Side-chain replacements in a minibinder against a HIT domain protein

The site on this HIT domain-containing protein from Betaproteobacteria was mostly helical, with nonpolar side chains lying among polar and charged ones. A binder had to cover the oily patches without stripping water from polar groups and leaving them unpaired. All structures and binding outcomes here are computational predictions, not experimental measurements.

Target: MLPIYAQVPQCELCNTTGGELVWRNADLRVIMVNDPHFVGFVRVVWHEHVAEMTNLTPAQRHMLLDVVFTVEQVMRDVLSPTKINLASLGNMTPHLHWHVIPRFATDVNFPNPVWALTQTQAAQTAQPCVSKAQYDTLVNALRIALWA

Starting binder, 77 residues: SEEEKELLEKHKRTFGKLTYPFIRAGRKKGMPKATSDAILKQLAKLKEAKTAEEALKYANKVVALVLKYIAEEKAAQ

Predicted complex (target, then binder):
């Protein structure tokens, strides 16, 4: 019996793109997450509401992770972040997706995870580590890299 | 500054790394020579860019041509 999460009628990733669409194929899409604290934050989202990686076939898992790794490599080439964070998670939205997050030594939570509770006045006034020009370059580079 | 020059050159190399394999794959699939020549012309202008503004201009032109070809290829399928 396959593990089944109930269809959530208000699942954001089922009912919307979930962010700014960069690229898609028949099975998955790459989107930009509009988070002012972590500019350049990307998600790779499986189109259908599937909960876990092992609910996918081996070929689907391989293809999904190849996209994730392509996003990571392009992100490193364009942004030169201190580190990339890769995570699937999904406790709040149990619809299969991967986070690809550029981390900078100066970002609001470094070295802590992006989900760490950092609710200081300094965090509220922090400047983005990624410029608009760098953001636009990342989006354009991803579009080229993912087609080929 | 030296740092700005290094960042500019890194972005030029990044688009070169991405665009040449795209053209190679497209040519194997029957991309017309006129299409590859148009993309290569804009990439050459990108590689000669001396400011971030020029680099962005020509990168956008490369992307526009790439996306146009992808749309045309999909429609022909």
């Amino acid at each position: 019996m396959l593990p089944i999460y109930a269809q959530v009628p208000q699942c954001e990733l089922c009912n919307t793109t979930g962010g700014e669409l960069v690229w898609r194929n028949a099975d998955l899409r790459v989107i930009m997450v509009n988070d002012p604290h972590f500019v350049g934050f990307v998600r790779v989202v499986w189109h259908e509401h599937v909960a876990e990686m092992t609910n996918l076939t081996p070929a689907q898992r391989h293809m999904l992770l190849d996209v994730v790794f392509t996003v990571e490599q392009v992100m490193r080439d364009v942004l030169s972040p201190t580190k990339i964070n890769l995570a699937s998670l999904g406790n709040m939205t149990p619809h299969l997706h991967w986070h690809v997050i550029p981390r900078f030594a100066t970002d609001v939570n470094f070295p802590n995870p992006v989900w760490a509770l950092t609710q200081t006045q300094a965090a509220q006034t922090a400047q983005p580590c990624v410029s608009k020009a760098q953001y636009d370059t990342l989006v354009n580079a991803l579009r080229i890299a993912l087609w080929a | 500054s030296e740092e700005e020059k290094e960042l500019l050159e890194k972005h030029k190399r990044t688009f070169g790394k991405l665009t040449y394999p795209f053209i190679r794959a497209g040519r194997k699939k029957g991309m017309p020579k006129a299409t590859s020549d148009a993309i290569l012309k804009q990439l050459a202008k990108l590689k000669e860019a001396k400011t971030a503004e020029e680099a962005l201009k020509y990168a956008n032109k490369v992307v526009a041509l790439v996306l146009k070809y992808i749309a045309e290829e999909k429609a022909a399928q």

A script chose the replacements, and each mutant was made from and compared with the reference, the best design up to that point. The starting binder, which the model could not place reliably on the target, was the first reference.

Mutant 1. L was changed to E at position 67, in the binder's third helix, where no contacts could yet be assigned. The mutant was more likely to bind, by the model, and became the reference. E67 lightly touched target R143 and W147. A carboxylate near the positive arginine probably suited this spot better than leucine.

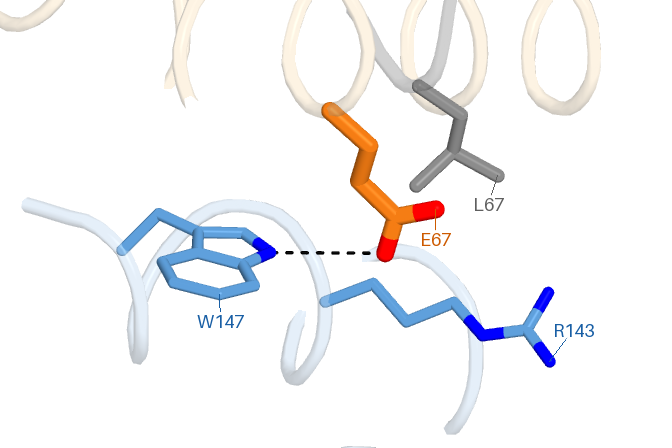
L to E at binder position 67 near target R143 and W147, with the old side chain gray, the new one orange and target residues blue. Each close-up shows one of several predicted models, with close polar atoms joined by dashes; the text follows the consensus of the predictions, so the two can differ.

Mutant 2. The replacements were F to A at position 15 and V to S at position 62. F15, in the first helix, had rested against target N140, A141 and I144, while V62, in the third, grazed I144. The model rated binding far less likely and found no dependable placement. Both changes removed nonpolar surface near I144, a plausible cost that could not be divided between them.

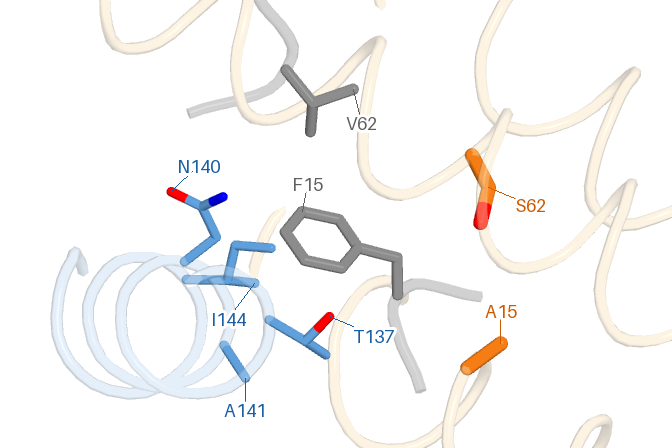
F to A at position 15 and V to S at position 62, with target T137, N140, A141 and I144.

Mutant 3. I became F at position 70, a third-helix residue that lay against target W147. Binding was predicted to be less likely, and the binder's placement became uncertain. The larger, rigid ring may have fitted the tryptophan less well.

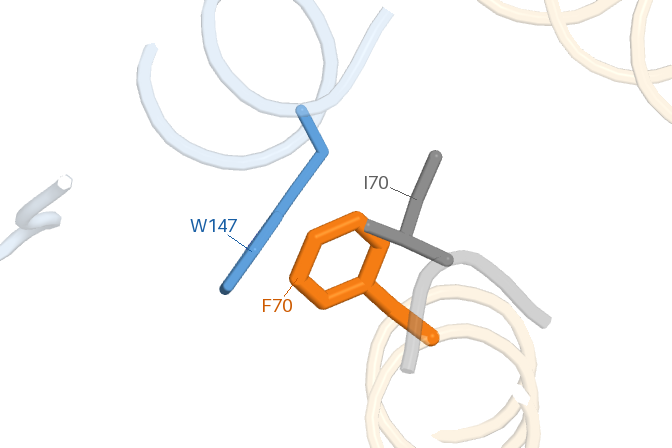
I to F at position 70, with target W147.

Mutant 4. V to W at position 66 was combined with E to L at position 67. Both old residues had brushed target W147, and E67 also R143. By the model, this mutant was far less likely to bind, and it had no settled orientation. It undid the earlier gain at 67, and the bulky tryptophan may have added crowding.

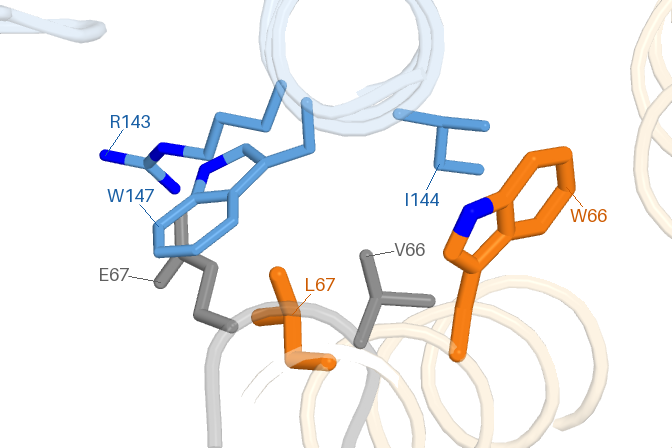
V to W at position 66 and E to L at position 67, with target R143, I144 and W147.

Mutant 5. V went to E at position 66 and I to V at position 70, where the old residues had met target W147 lightly and closely, respectively. The predicted chance of binding fell sharply, leaving no trustworthy arrangement. Either a charge beside the indole ring or shorter nonpolar cover could have been responsible.

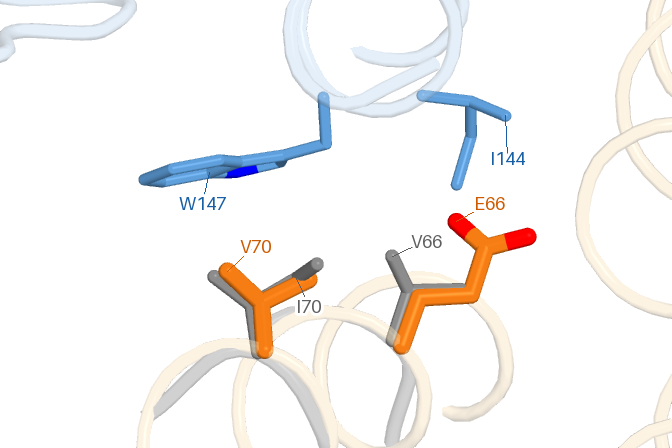
V to E at position 66 and I to V at position 70, laid onto the earlier design's pose, with target I144 and W147.

Mutant 6. I was changed to L at position 70, again facing target W147. The model found the mutant less likely to bind and could not position it with confidence. Leucine is the same size as isoleucine but branches differently, so shape seemed to matter as well as nonpolar character.

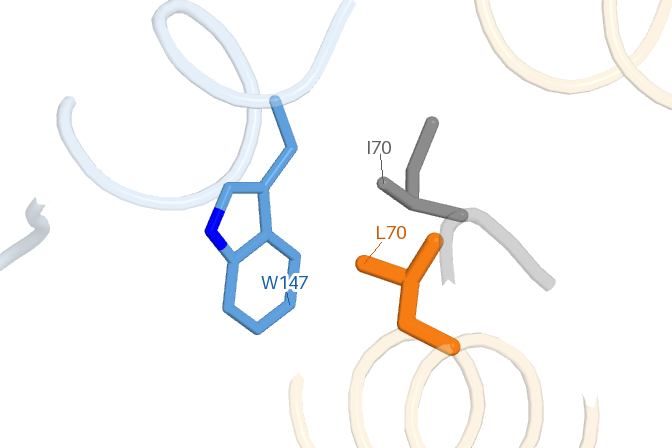
I to L at position 70, with target W147.

Mutant 7. K became H at position 10, where the first-helix lysine had hydrogen-bonded to target S80, in a loop. Binding became far less likely in the model, with no reliable geometry. Histidine, shorter and mostly neutral, probably could not stand in for a long, positive hydrogen-bond donor.

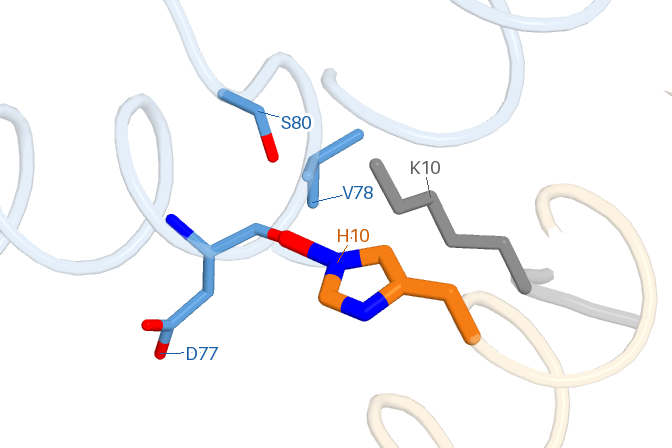
K to H at position 10, with target D77, V78 and S80.

Mutant 8. F was changed to W at position 22, a first-helix residue pressed against target W147. This mutant was much less likely to bind, by the model, and its location on the target was unresolved. The larger ring system may not have fitted the available space.

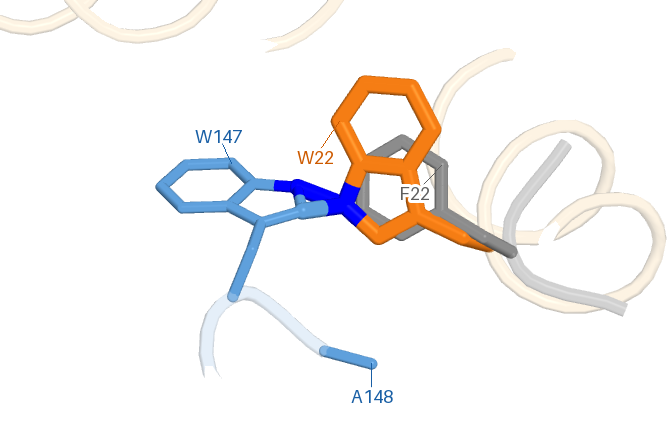
F to W at position 22, with target W147 and A148.

Mutant 9. F went to V at position 15, which lay against target N140, A141 and I144. The model judged binding less likely and offered no firm placement. Valine is short and a poor helix former, and either trait could have contributed.

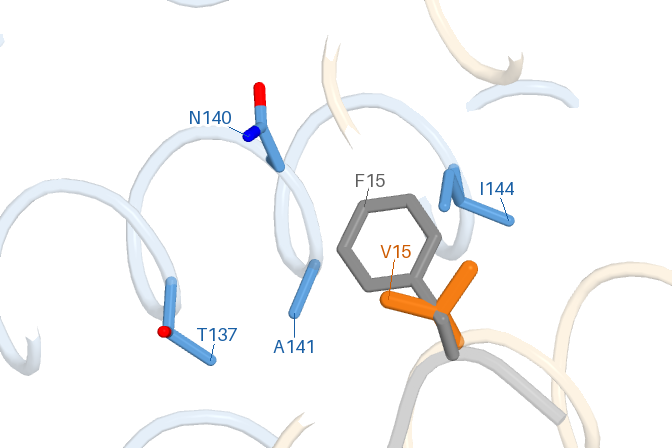
F to V at position 15, with target T137, N140, A141 and I144.

Mutant 10. F to L at position 15 was paired with A to K at position 76. F15 had covered target N140, A141 and I144, whereas A76, at the end of the third helix, had no lasting contact. The mutant was far more likely to bind, by the model, and became the reference with both replacements. L15 lay against I144, and K76 stayed clear of the target. Binder T14 gained contact with target T137, while K10 lost its hydrogen bond to S80. Leucine may have offered reach that alanine and valine lacked without phenylalanine's bulk, although its effect was not separated from that of K76.

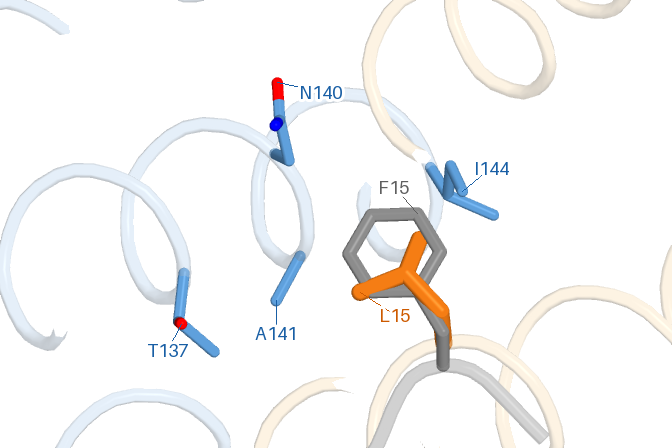
F to L at position 15, with target T137, N140, A141 and I144.

Mutant 11. The replacements were K to Q at position 5 and K to E at position 57, in the first and third helices. Neither lysine had consistently touched the target. The mutant was about as likely to bind, by the model, and the reference stayed. The new residues also remained off the interface, which probably explained the tolerance.

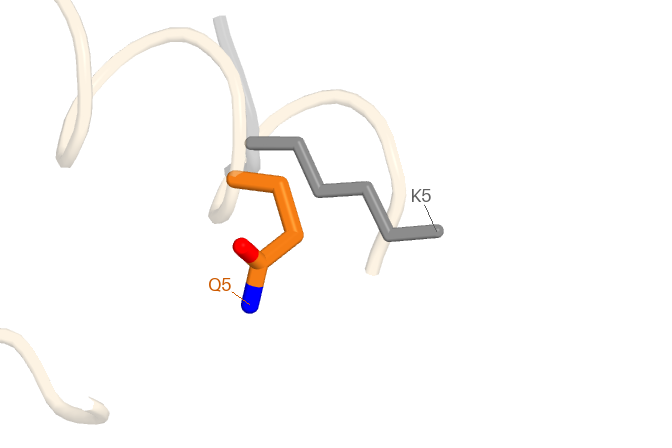
K to Q at position 5, with no target residue close enough to be drawn.

Mutant 12. T became Q at position 19 and L became M at position 56. T19, in the first helix, had skimmed target I144, and L56, in the third, had leaned on D136. Binding was predicted to be far less likely, and no dependable complex emerged. Both new side chains were longer and more flexible, but the contacts did not identify a cause.

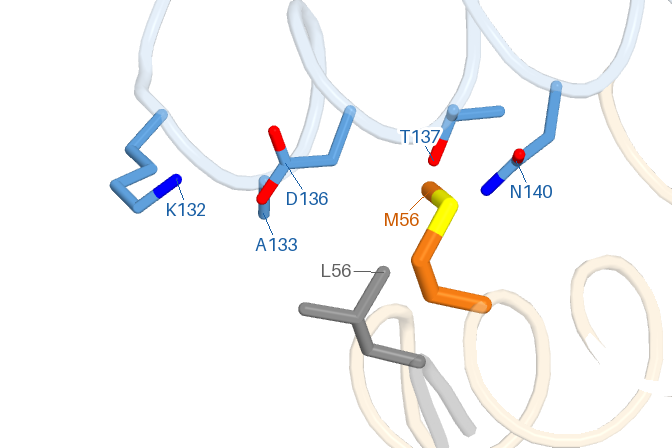
L to M at position 56, with target K132, A133, D136, T137 and N140.

Mutant 13. H to L at position 11 came with K to Q at position 74. H11, in the first helix, had lain against target T137 and hydrogen-bonded to it, while K74, in the third, rested on W147. The model made this mutant less likely to bind. L11 kept the contact but could not form the hydrogen bond, and Q74 only grazed W147. Binder K10 switched from the target's D77 backbone to S80, F22 and L56 reached A148 and A133 respectively, and T14 left T137. The new contacts apparently did not offset the losses.

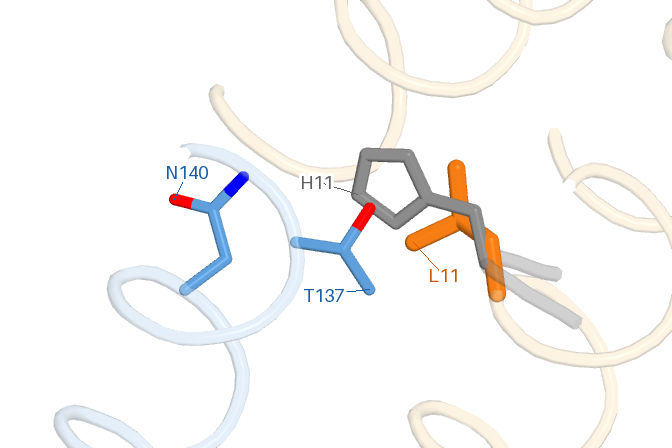
H to L at position 11, with target T137 and N140.

Mutant 14. V went to M at position 62, which had grazed target I144, and I to F at position 70, which had rested on W147. The modelled likelihood of binding dropped steeply. The new residues kept those contacts, but binder L15 shifted from I144 to A141, T14 left T137, and K10 regained S80. The added bulk may have displaced the first helix. F70 had been unfavorable alone, though the share due to M62 was unknown.

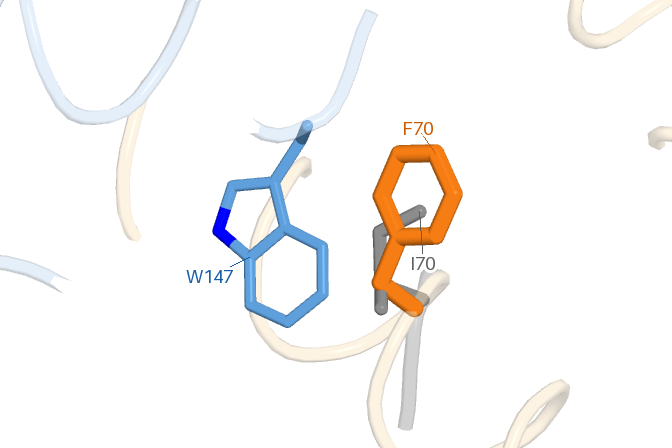
I to F at position 70, with target W147.

Mutant 15. K was changed to Q at position 17 and L to F at position 56. K17, in the first helix, had just reached target D77, and L56 had lain against D136. The mutant was far less likely to bind, by the model, and lacked a reliable orientation. Losing a positive charge near one aspartate or pushing a ring toward the other could have accounted for this.

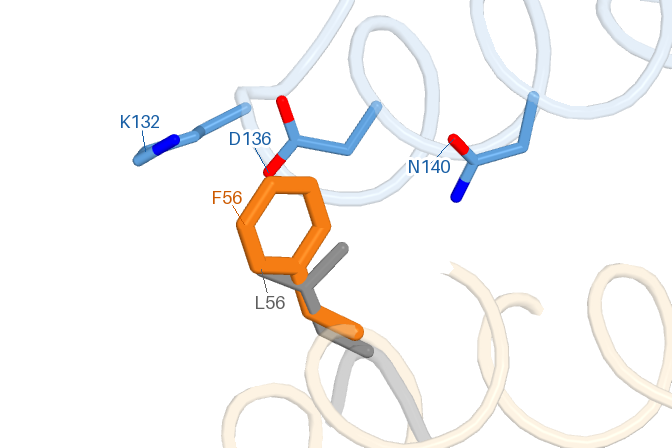
L to F at position 56, with target K132, D136 and N140.

Mutant 16. H to L at position 11 was tested alone, at the residue that touched and hydrogen-bonded to target T137. The model rated binding far less likely and could no longer place the binder securely. This suggested that the threonine hydroxyl needed a polar partner. The contacts did not explain why the loss had been milder alongside Q74.

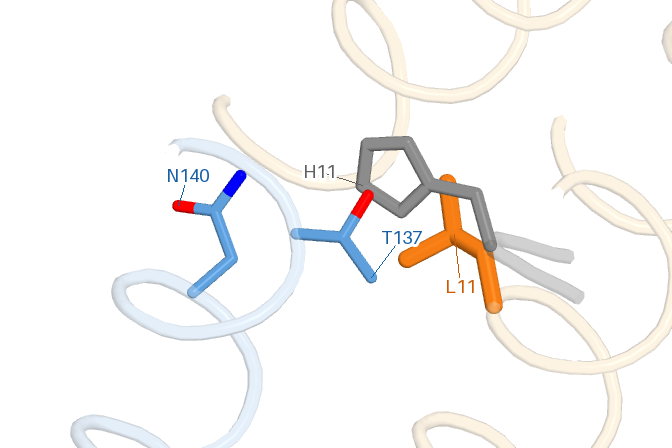
H to L at position 11, with target T137 and N140.

Mutant 17. K became E at position 10, which in this reference hydrogen-bonded to the backbone of target D77. Binding was much less likely in the prediction, and the placement was uncertain. Glutamate cannot donate that bond and may have been repelled by the aspartate. As with histidine, losing the long, positive donor seemed costly.

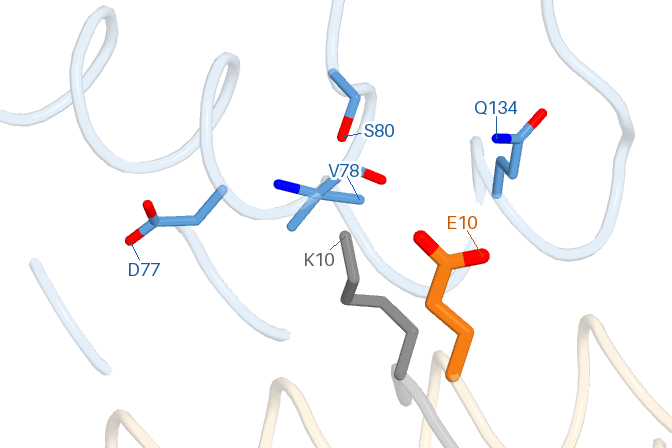
K to E at position 10, with target D77, V78, S80 and Q134.

Mutant 18. L to Y at position 18 was combined with V to I at position 62. L18, in the first helix, had sat against target A141, I144 and A145, and V62 had brushed I144. By the model, the mutant was more likely to bind, and it became the reference with both replacements. Y18 lay against V74, D77 and A145 and hydrogen-bonded to D77, while I62 still only brushed I144. Binder K17 settled against D77, T14 moved from T137 to V78, K10 traded the D77 backbone for S80, and L15 lost its close contact with I144. Tyrosine plausibly helped by covering nonpolar surface while pairing with the aspartate, but it was never tested without I62.

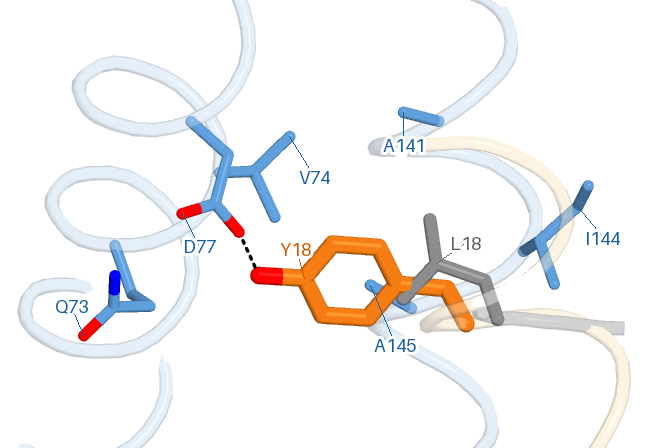
L to Y at position 18, with target Q73, V74, D77, A141, I144 and A145.

Mutant 19. N went to K at position 60, where the third-helix asparagine had hydrogen-bonded to target N140. The predicted likelihood of binding was essentially unchanged, and the reference was kept. K60 touched N140 only lightly, so that hydrogen bond appeared dispensable.

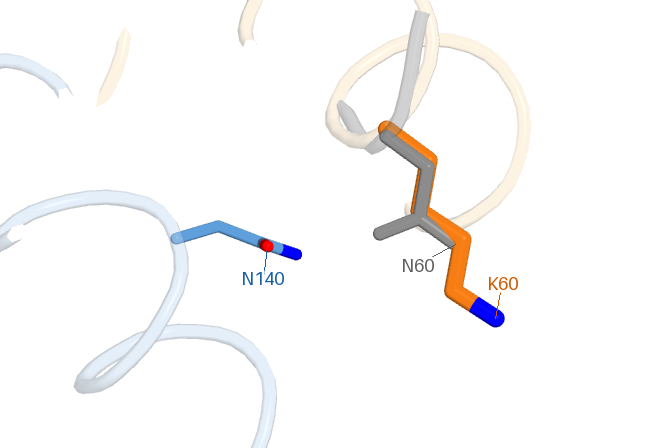
N to K at position 60, with target N140.

The best design was mutant 18, which carried L15, Y18, I62, E67 and K76. It was far more likely to bind than the start, by the model, and its interface was predicted with confidence.

Final binder: SEEEKELLEKHKRTLGKYTYPFIRAGRKKGMPKATSDAILKQLAKLKEAKTAEEALKYANKIVALVEKYIAEEKAKQ

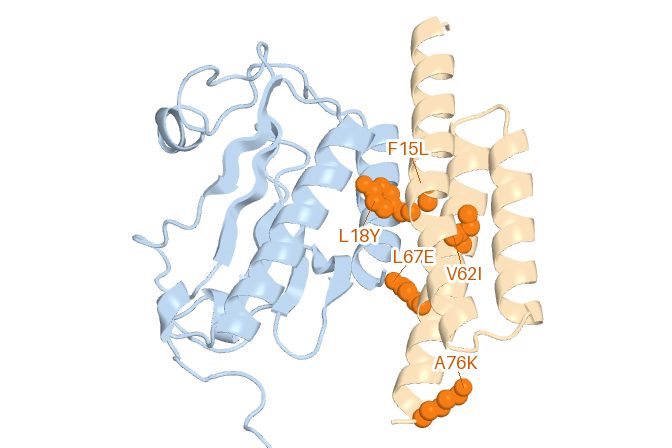
The whole final complex, with the target pale blue, the binder pale orange and side chains that differ from the start as orange spheres.

The predictions favored a first helix that brought polar partners to the target: a long, positive donor at binder position 10 for S80, histidine at 11 for T137, and, on evidence from paired replacements, a salt-bridging K17 and a hydrogen-bonding Y18 for D77. Binder L7 and T14 added contact with target Q134 and V78, and position 15 did best as leucine, alongside K76.

On the third helix, the predictions favored an acid at 67, which formed a salt bridge with target R143 in the final design. Binder L56 met target D136, A59 and N60 met N140, and V63 lay across N140, R143 and I144. Target W147 was enclosed by binder F22, I70 and K74, with phenylalanine preferred at 22 and isoleucine at 70.

The changes to avoid, by the model, were larger rings or altered branching around target W147, very short side chains at binder position 15, and loss of the polar residues at 10, 11 or 67. Replacements at 56 and 66 also fared poorly, though only in pairs, while positions 5, 57 and 60 tolerated the polar alternatives tried.